# A minibinder against a bacterial glyoxalase-family protein

The target is a bacterial protein of the glyoxalase/bleomycin resistance/extradiol dioxygenase family.

Target sequence: MTDNNQPVQPPVLGGPCPYLSVQGAAKASDFYVEALGAREVMRMPPDDKGRYMHIHLVINGGSLMLADVFPEHGHPWEKPAGMTLHLAVADVDAAFDKAIKAGAEVVLPPQDMFWGDRYGQFRDPFGVLWSMGAPQKKS

The binder has 64 residues and starts as: SVVKLSLDELRLFLRAFAAKMNATVRAYKEGEDWIIVITFKDGDEVTFVARIDEDDNAYVRFRR

This is the structural model for those sequences.
Amino acid sequence: MTDNNQPVQPPVLGGPCPYLSVQGAAKASDFYVEALGAREVMRMPPDDKGRYMHIHLVINGGSLMLADVFPEHGHPWEKPAGMTLHLAVADVDAAFDKAIKAGAEVVLPPQDMFWGDRYGQFRDPFGVLWSMGAPQKKS
Amino acid sequence: SVVKLSLDELRLFLRAFAAKMNATVRAYKEGEDWIIVITFKDGDEVTFVARIDEDDNAYVRFRR
């Protein structure tokens, strides 16, 4: 079997797969594709109000799932809290800059940390806190 | 609108969304179609219709 022209298969899920409730799941998918290099695997059909119950992205080798908010079913929007989504990336400065240019807000600019990483944090337009890290370049 | 996805992706959605929303899922056949009903804790339901081909591709549409 030749792999040269095969489409990329959706990942088989392993580990935790965040499932975010966001205000505007289609717009969030567009943002994560542009800002973080995500790839959209699929989305369920929208409801009659244009809301999505599920959009599946692959980002950095893992899965991220999105849903719109459905307050009529007892699930009002709540600002994401109590967690940070971490991305191990090859080039923290470049990846961070790309996220900011796409609309994320700086929380901690990329800098060398005492534990040996180049590290930064940003908040995306949907309220999610992200961090990026890579080992520092050794002198 | 109708979306094509794998059966594995459909299963992922049903399991993960039901857990996320504290909802239940039931499914039954009407002819060649699977009728998939998600029931929320308040008793409201949403329904998807899926046709699954011989290669386990699902063709799914929303049905109120």

The site spans target strands bearing Y19, S21, M42, H56 and M65, and loops bearing M44 to D47, M53, H54, F70, H73 and H75. The binder meets it with a helix and the strands of a sheet. All structures and binding outcomes here are computed, not measured. Each step makes substitutions in the parent, the best design up to that point.

## The histidine loop and the helix face

Step 1 is D42A, in a binder loop where the aspartate only grazes target E72 and H73. Predicted binding is unchanged, and the parent stays. The alanine makes no lasting contact, while binder D44 picks up a hydrogen bond to H73, so the carboxylate at 42 seems dispensable here.

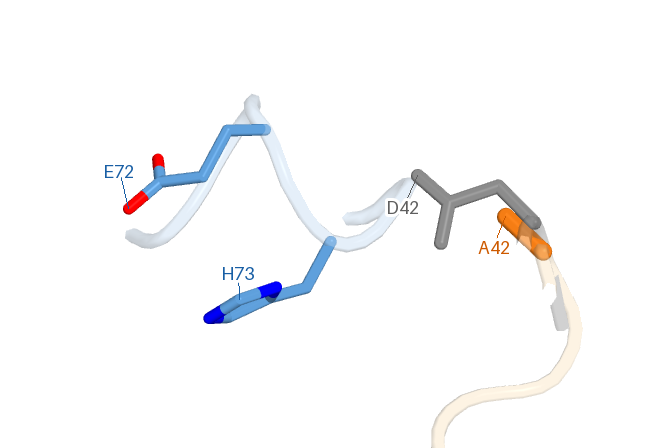
D42A beside target E72 and H73, with the old side chain gray, the new one orange and target residues blue. In every panel, a dashed line is a polar contact in that particular model; the text goes by what most predictions agree on, which may be fewer bonds.

Step 2, L10F, replaces a helix leucine that brushes target M44. The variant ranks level with the parent and is set aside. The ring does pack on M44, but binder F48 and V60 lose target P45, which may cancel the gain.

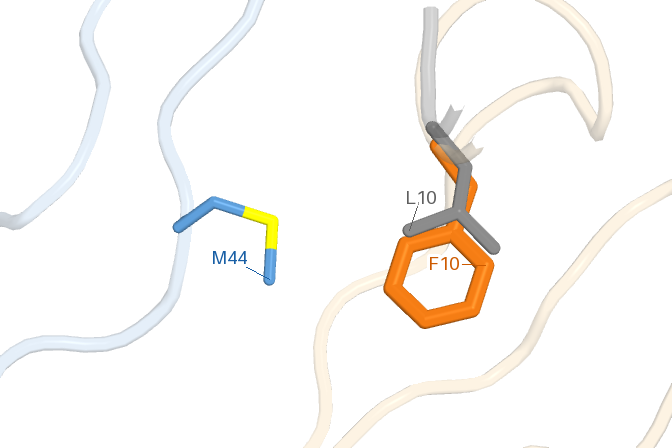
L10F with target M44.

In step 3, F17E changes a helix residue that rests against target Y19, M53 and F70. The design scores far below the parent. No reliable bound arrangement emerges, so there are no new contacts to read. A carboxylate among aromatic and methionine side chains would probably shed its water with little in return.

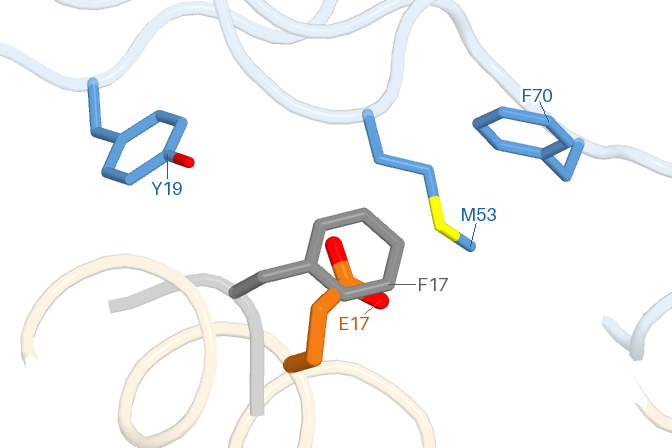
F17E with target Y19, M53 and F70.

Step 4 makes F40W on the binder's third strand, where phenylalanine lies against target H73. Predicted binding is improved, and this becomes the parent. Tryptophan packs on target F70 and H75 as well as H73, and hydrogen-bonds to H73. The broader ring and its NH donor likely suit this aromatic, partly polar loop, enough to outweigh the lost contact between binder V60 and target P45.

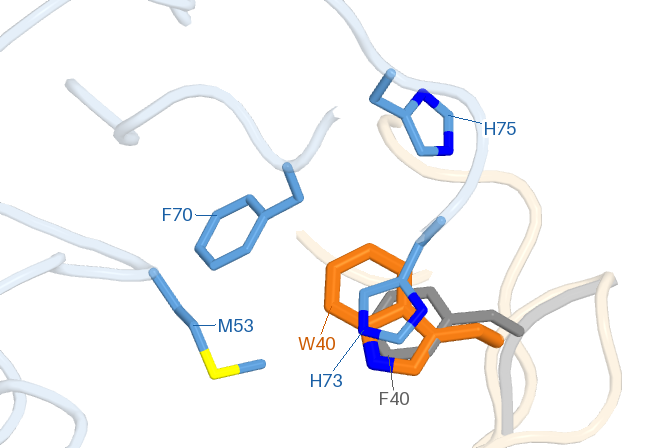
F40W among target M53, F70, H73 and H75.

## Polar contacts along the helix

Step 5 combines K20F and W40Y. The helix lysine packs on target Y19 and S21, hydrogen-bonding to S21 and the Y19 backbone, while the tryptophan engages F70, H73 and H75. The pair ranks far lower than the parent. Binder F20 retains only packing on S21, and Y40 only packing on H73. Both positions give up their hydrogen bonds, a plausible cause, though this step cannot divide the blame.

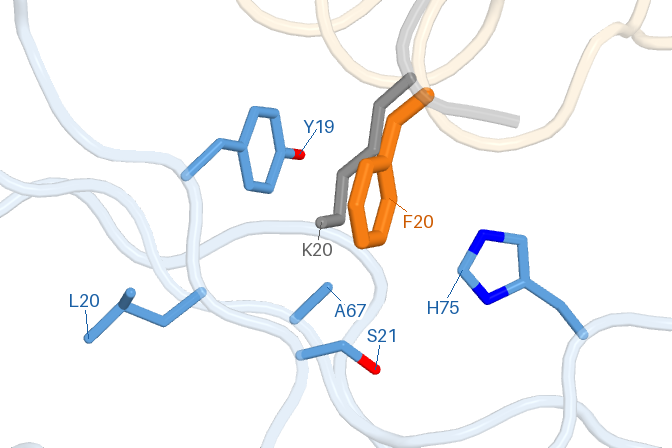
K20F with target Y19, L20, S21, A67 and H75.

Step 6 pairs E9Q with F17Y. Binder E9 packs on target P11 and M42 and hydrogen-bonds to H56; F17, in this parent, packs on M53. Predicted binding is reduced, so both are dropped. The glutamine keeps M42 but loses P11 and the H56 bond, while the tyrosine touches both M53 and Y19. A carboxylate may be the better partner for the histidine, but the added hydroxyl at 17 could also carry a cost.

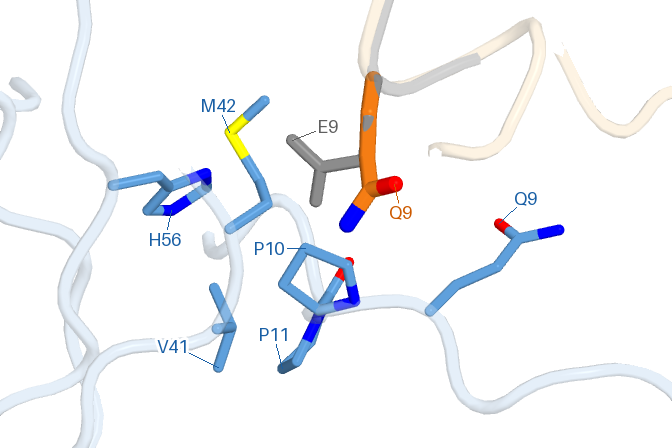
E9Q with target P11, M42 and H56.

## The sheet and the binder's loops

Step 7, V3L, lengthens a first-strand residue that sits on target M44 and P45. It scores below the parent. Leucine touches the same residues, but binder L5 comes off target M42. Perhaps the longer side chain nudges the strand, or valine's preference for strands matters.

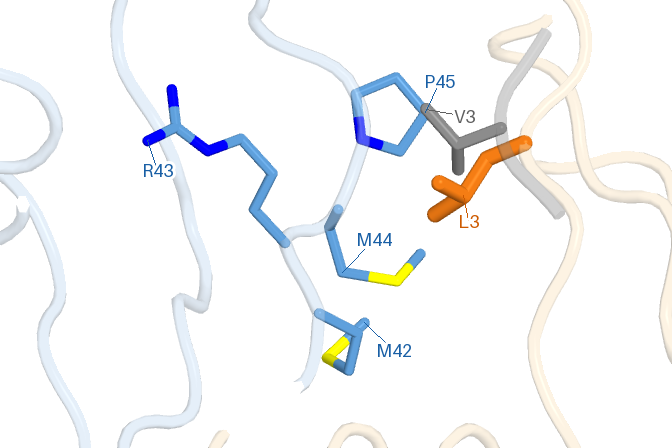
V3L with target M42, R43, M44 and P45.

Step 8 makes L5V on the same strand, at the leucine that meets target M42. The ranking hardly moves, and the parent stands. Valine still reaches M42, and binder E9 adds a contact with target V41, so a shorter aliphatic group appears sufficient.

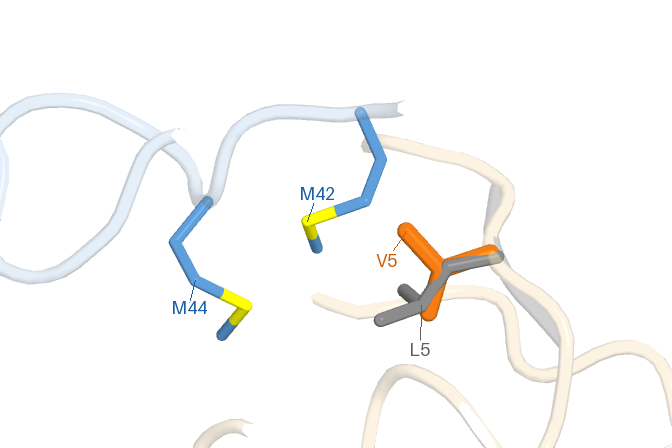
L5V beside target M42 and M44.

Step 9 brings A23V and F62Y together. Binder A23 is a loop residue with no persistent target contact, while F62, on the fifth strand, packs on target P45, P46, D47 and M53. The design ranks higher, and both substitutions pass into the new parent. V23 also makes no lasting contact, Y62 keeps P45 to D47 without M53, and binder L12 loses target P11 and V12. These contacts do not explain the gain. Tyrosine may suit a polar rim, or valine may steady the binder, but neither is tested alone.

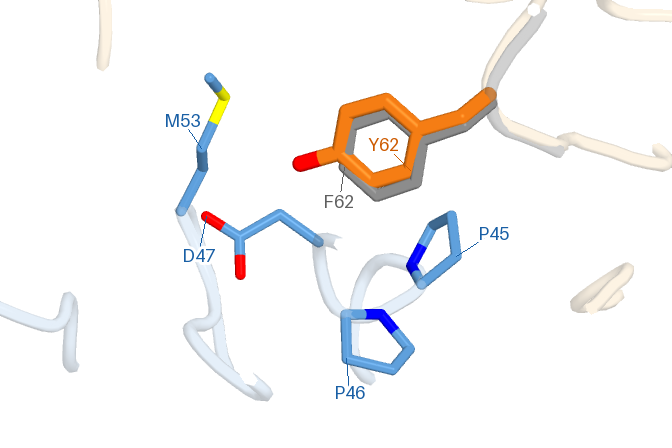
F62Y with target P45, P46, D47 and M53.

Step 10 is D55I, at a binder loop position with no stable hold on the target. Predicted binding stays about the same, and the aspartate is retained. Isoleucine finds no partner either, and although binder L12 regains target V12, the added hydrophobicity seems to buy nothing.

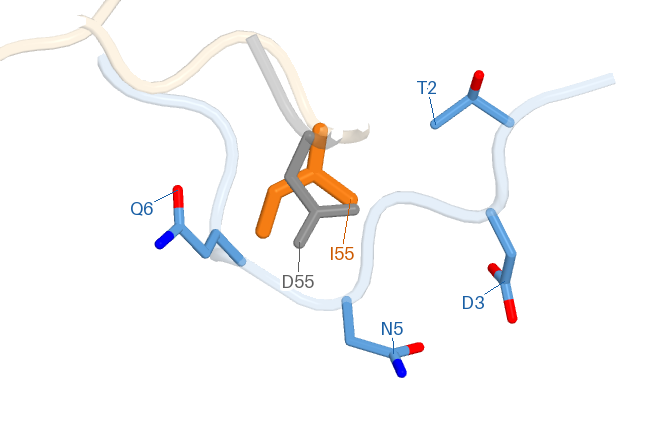
D55I with target T2, D3, N5 and Q6.

## The histidine loop and the methionine patches

In step 11, W40L replaces the ring that spans target F70, H73 and H75. This variant scores below the parent. Leucine packs only on H73 and makes no hydrogen bond. Binder M21 also loses target F70 and its backbone bond to H75, suggesting that tryptophan helps seat neighbouring residues against this loop.

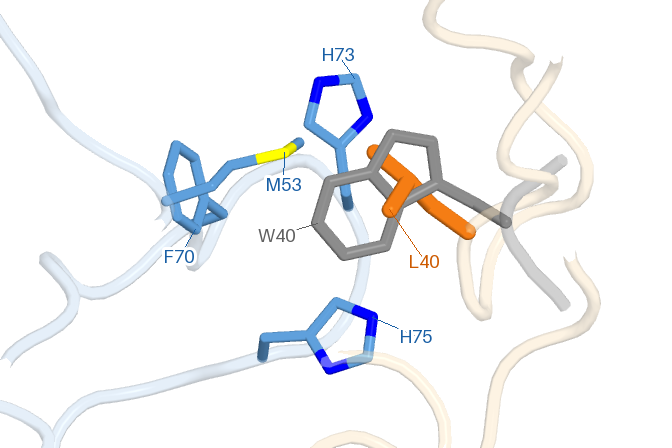
W40L among target M53, F70, H73 and H75.

Step 12, S1F, alters the binder's N-terminal residue, which skims target P45 and P46. It ranks alongside the parent and is not kept. Phenylalanine packs on P46, but a contact made from a probably mobile chain end may be worth little.

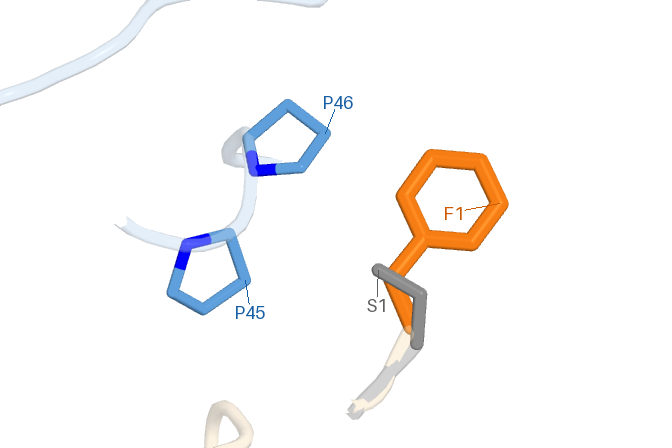
S1F beside target P45 and P46.

Step 13 couples L5W with M21L. Binder L5 touches target M42, and M21 packs on F70 and H75 with a backbone hydrogen bond to H75. Predicted binding is sharply reduced. L21 preserves those interactions, and W5 reaches target M44 as well as M42, but binder V3 loses M44 and F48 loses P45. The tryptophan may be crowding out its neighbours, though a poorer fit of leucine at 21 cannot be excluded.

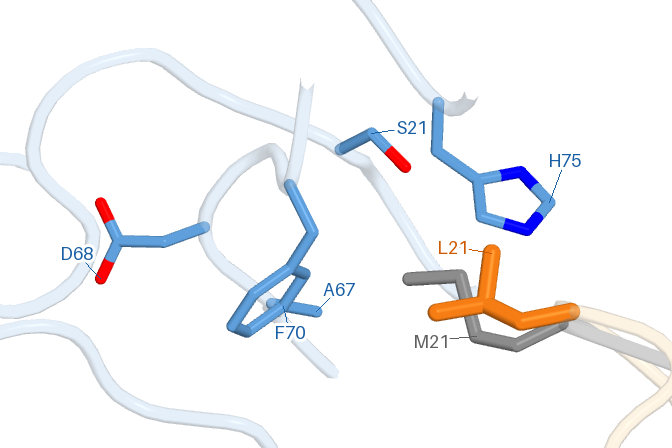
M21L with target S21, F70 and H75.

Step 14 makes L12T, at a helix residue packed on target M65. The design scores about even with the parent, which remains in place. Threonine only just reaches M65, so this contact apparently contributes little.

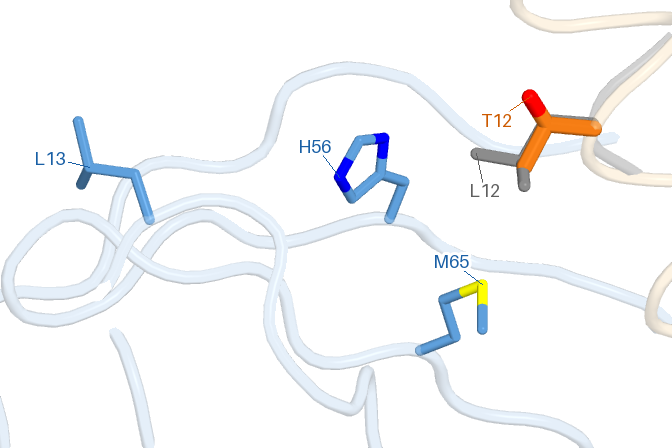
L12T with target L13, H56 and M65.

## Around target M53 and the flanking histidines

Step 15, V46W, enlarges a fourth-strand residue that lies on target M53. The result ranks lower than the parent. Tryptophan contacts target D47, M53 and F70, and other binder residues gain contacts too, but Y62 loses target P45 and P46. The large ring probably displaces packing that is worth more than what it adds.

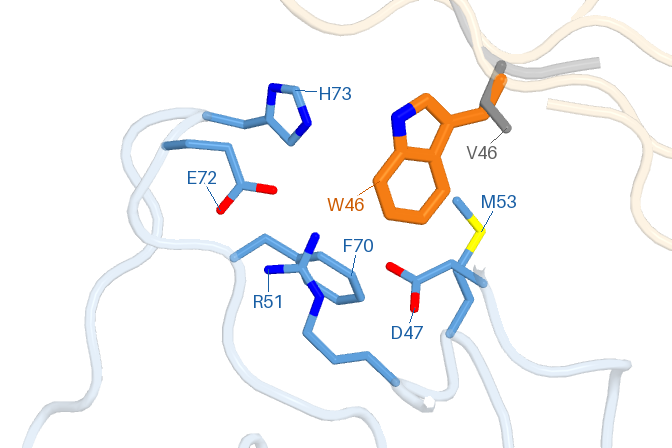
V46W with target D47, M53 and F70.

Step 16 joins L5N and F48Q. Binder L5 rests on target M42, and F48, on the fourth strand, covers M44, P45 and M53. Predicted binding is reduced. Asparagine still touches M42, but glutamine barely reaches the ring's former partners, and binder V3 and V46 lose M44 and M53 respectively. New contacts from binder I38 and V60 do not make up for it. Amides likely suit this nonpolar surface poorly, although their separate effects are unknown.

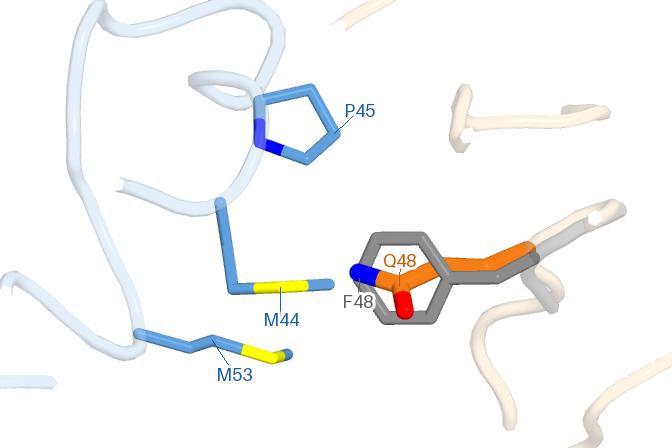
F48Q with target M44, P45 and M53.

Step 17 makes W40Y by itself, at the tryptophan bound to target F70, H73 and H75. It scores below the parent. Tyrosine packs only on H73, without a hydrogen bond, so an aromatic ring with a donor is apparently not enough without the indole's shape and reach. The larger drop in step 5 hints that K20F had its own cost, though that step used an earlier parent.

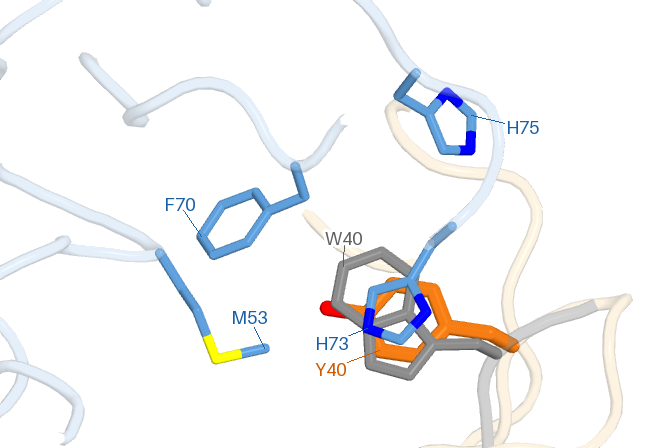
W40Y among target M53, F70, H73 and H75.

Step 18 combines E9Y and W40F. The glutamate packs on target M42 and bonds to H56, and the tryptophan holds F70, H73 and H75. The design ranks far lower and is discarded. Binder Y9 makes broad contact with target Q9, V12, M42, H54 and H56, hydrogen-bonding to both histidines. F40 touches M53 and H73 but loses F70, H75 and the hydrogen bond. Step 4 suggests that this reversion explains part of the drop; tyrosine's bulk or the missing charge may add to it.

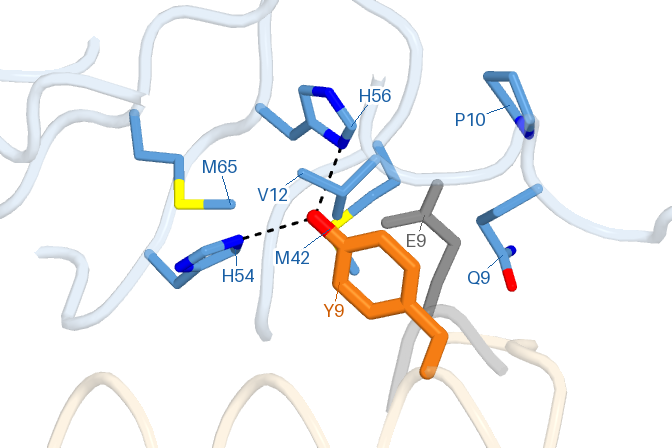
E9Y with target Q9, V12, M42, H54 and H56.

## The interface as a whole

The best design is the one from step 9, carrying A23V, F40W and F62Y. It ranks far higher than the start, and its interface is predicted with confidence.

Final sequence: SVVKLSLDELRLFLRAFAAKMNVTVRAYKEGEDWIIVITWKDGDEVTFVARIDEDDNAYVRYRR

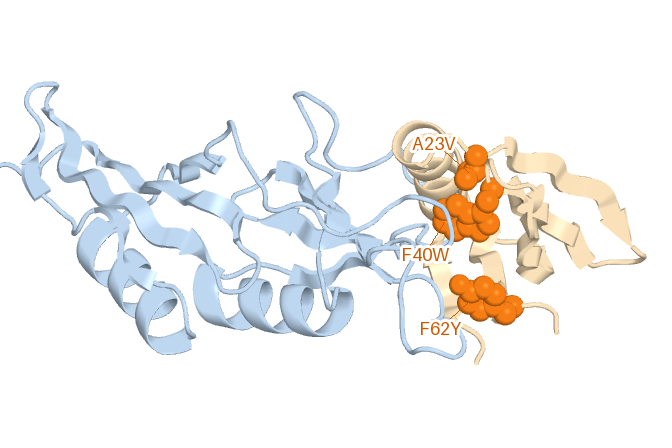
The final complex, with the target pale blue, the binder pale orange and side chains that differ from the start as orange spheres.

The predictions most clearly favor tryptophan at binder position 40, covering target F70 and H75 and hydrogen-bonding to H73; phenylalanine, tyrosine and leucine all do less well. They also favor nonpolar cover for the target's methionines and P45, with rings at binder 17 and 48 and compact aliphatic residues at 3, 5 and 46. Binder F13 and M21 belong to this surface too, though neither is tested alone. Y62 against target P45 to D47 is favored together with V23.

Binder E9, bonded to target H56, and K20, bonded to Y19 and S21, look worth keeping, with the caveat that each is only changed alongside another residue. The predictions argue against a negative charge at 17, polar replacements at 5 and 48 together, and extra bulk at 3, 46 and possibly 5. The substitutions tried at binder 1, 10, 12, 42 and 55 make little difference, and on this target a new contact is no guarantee of better predicted binding.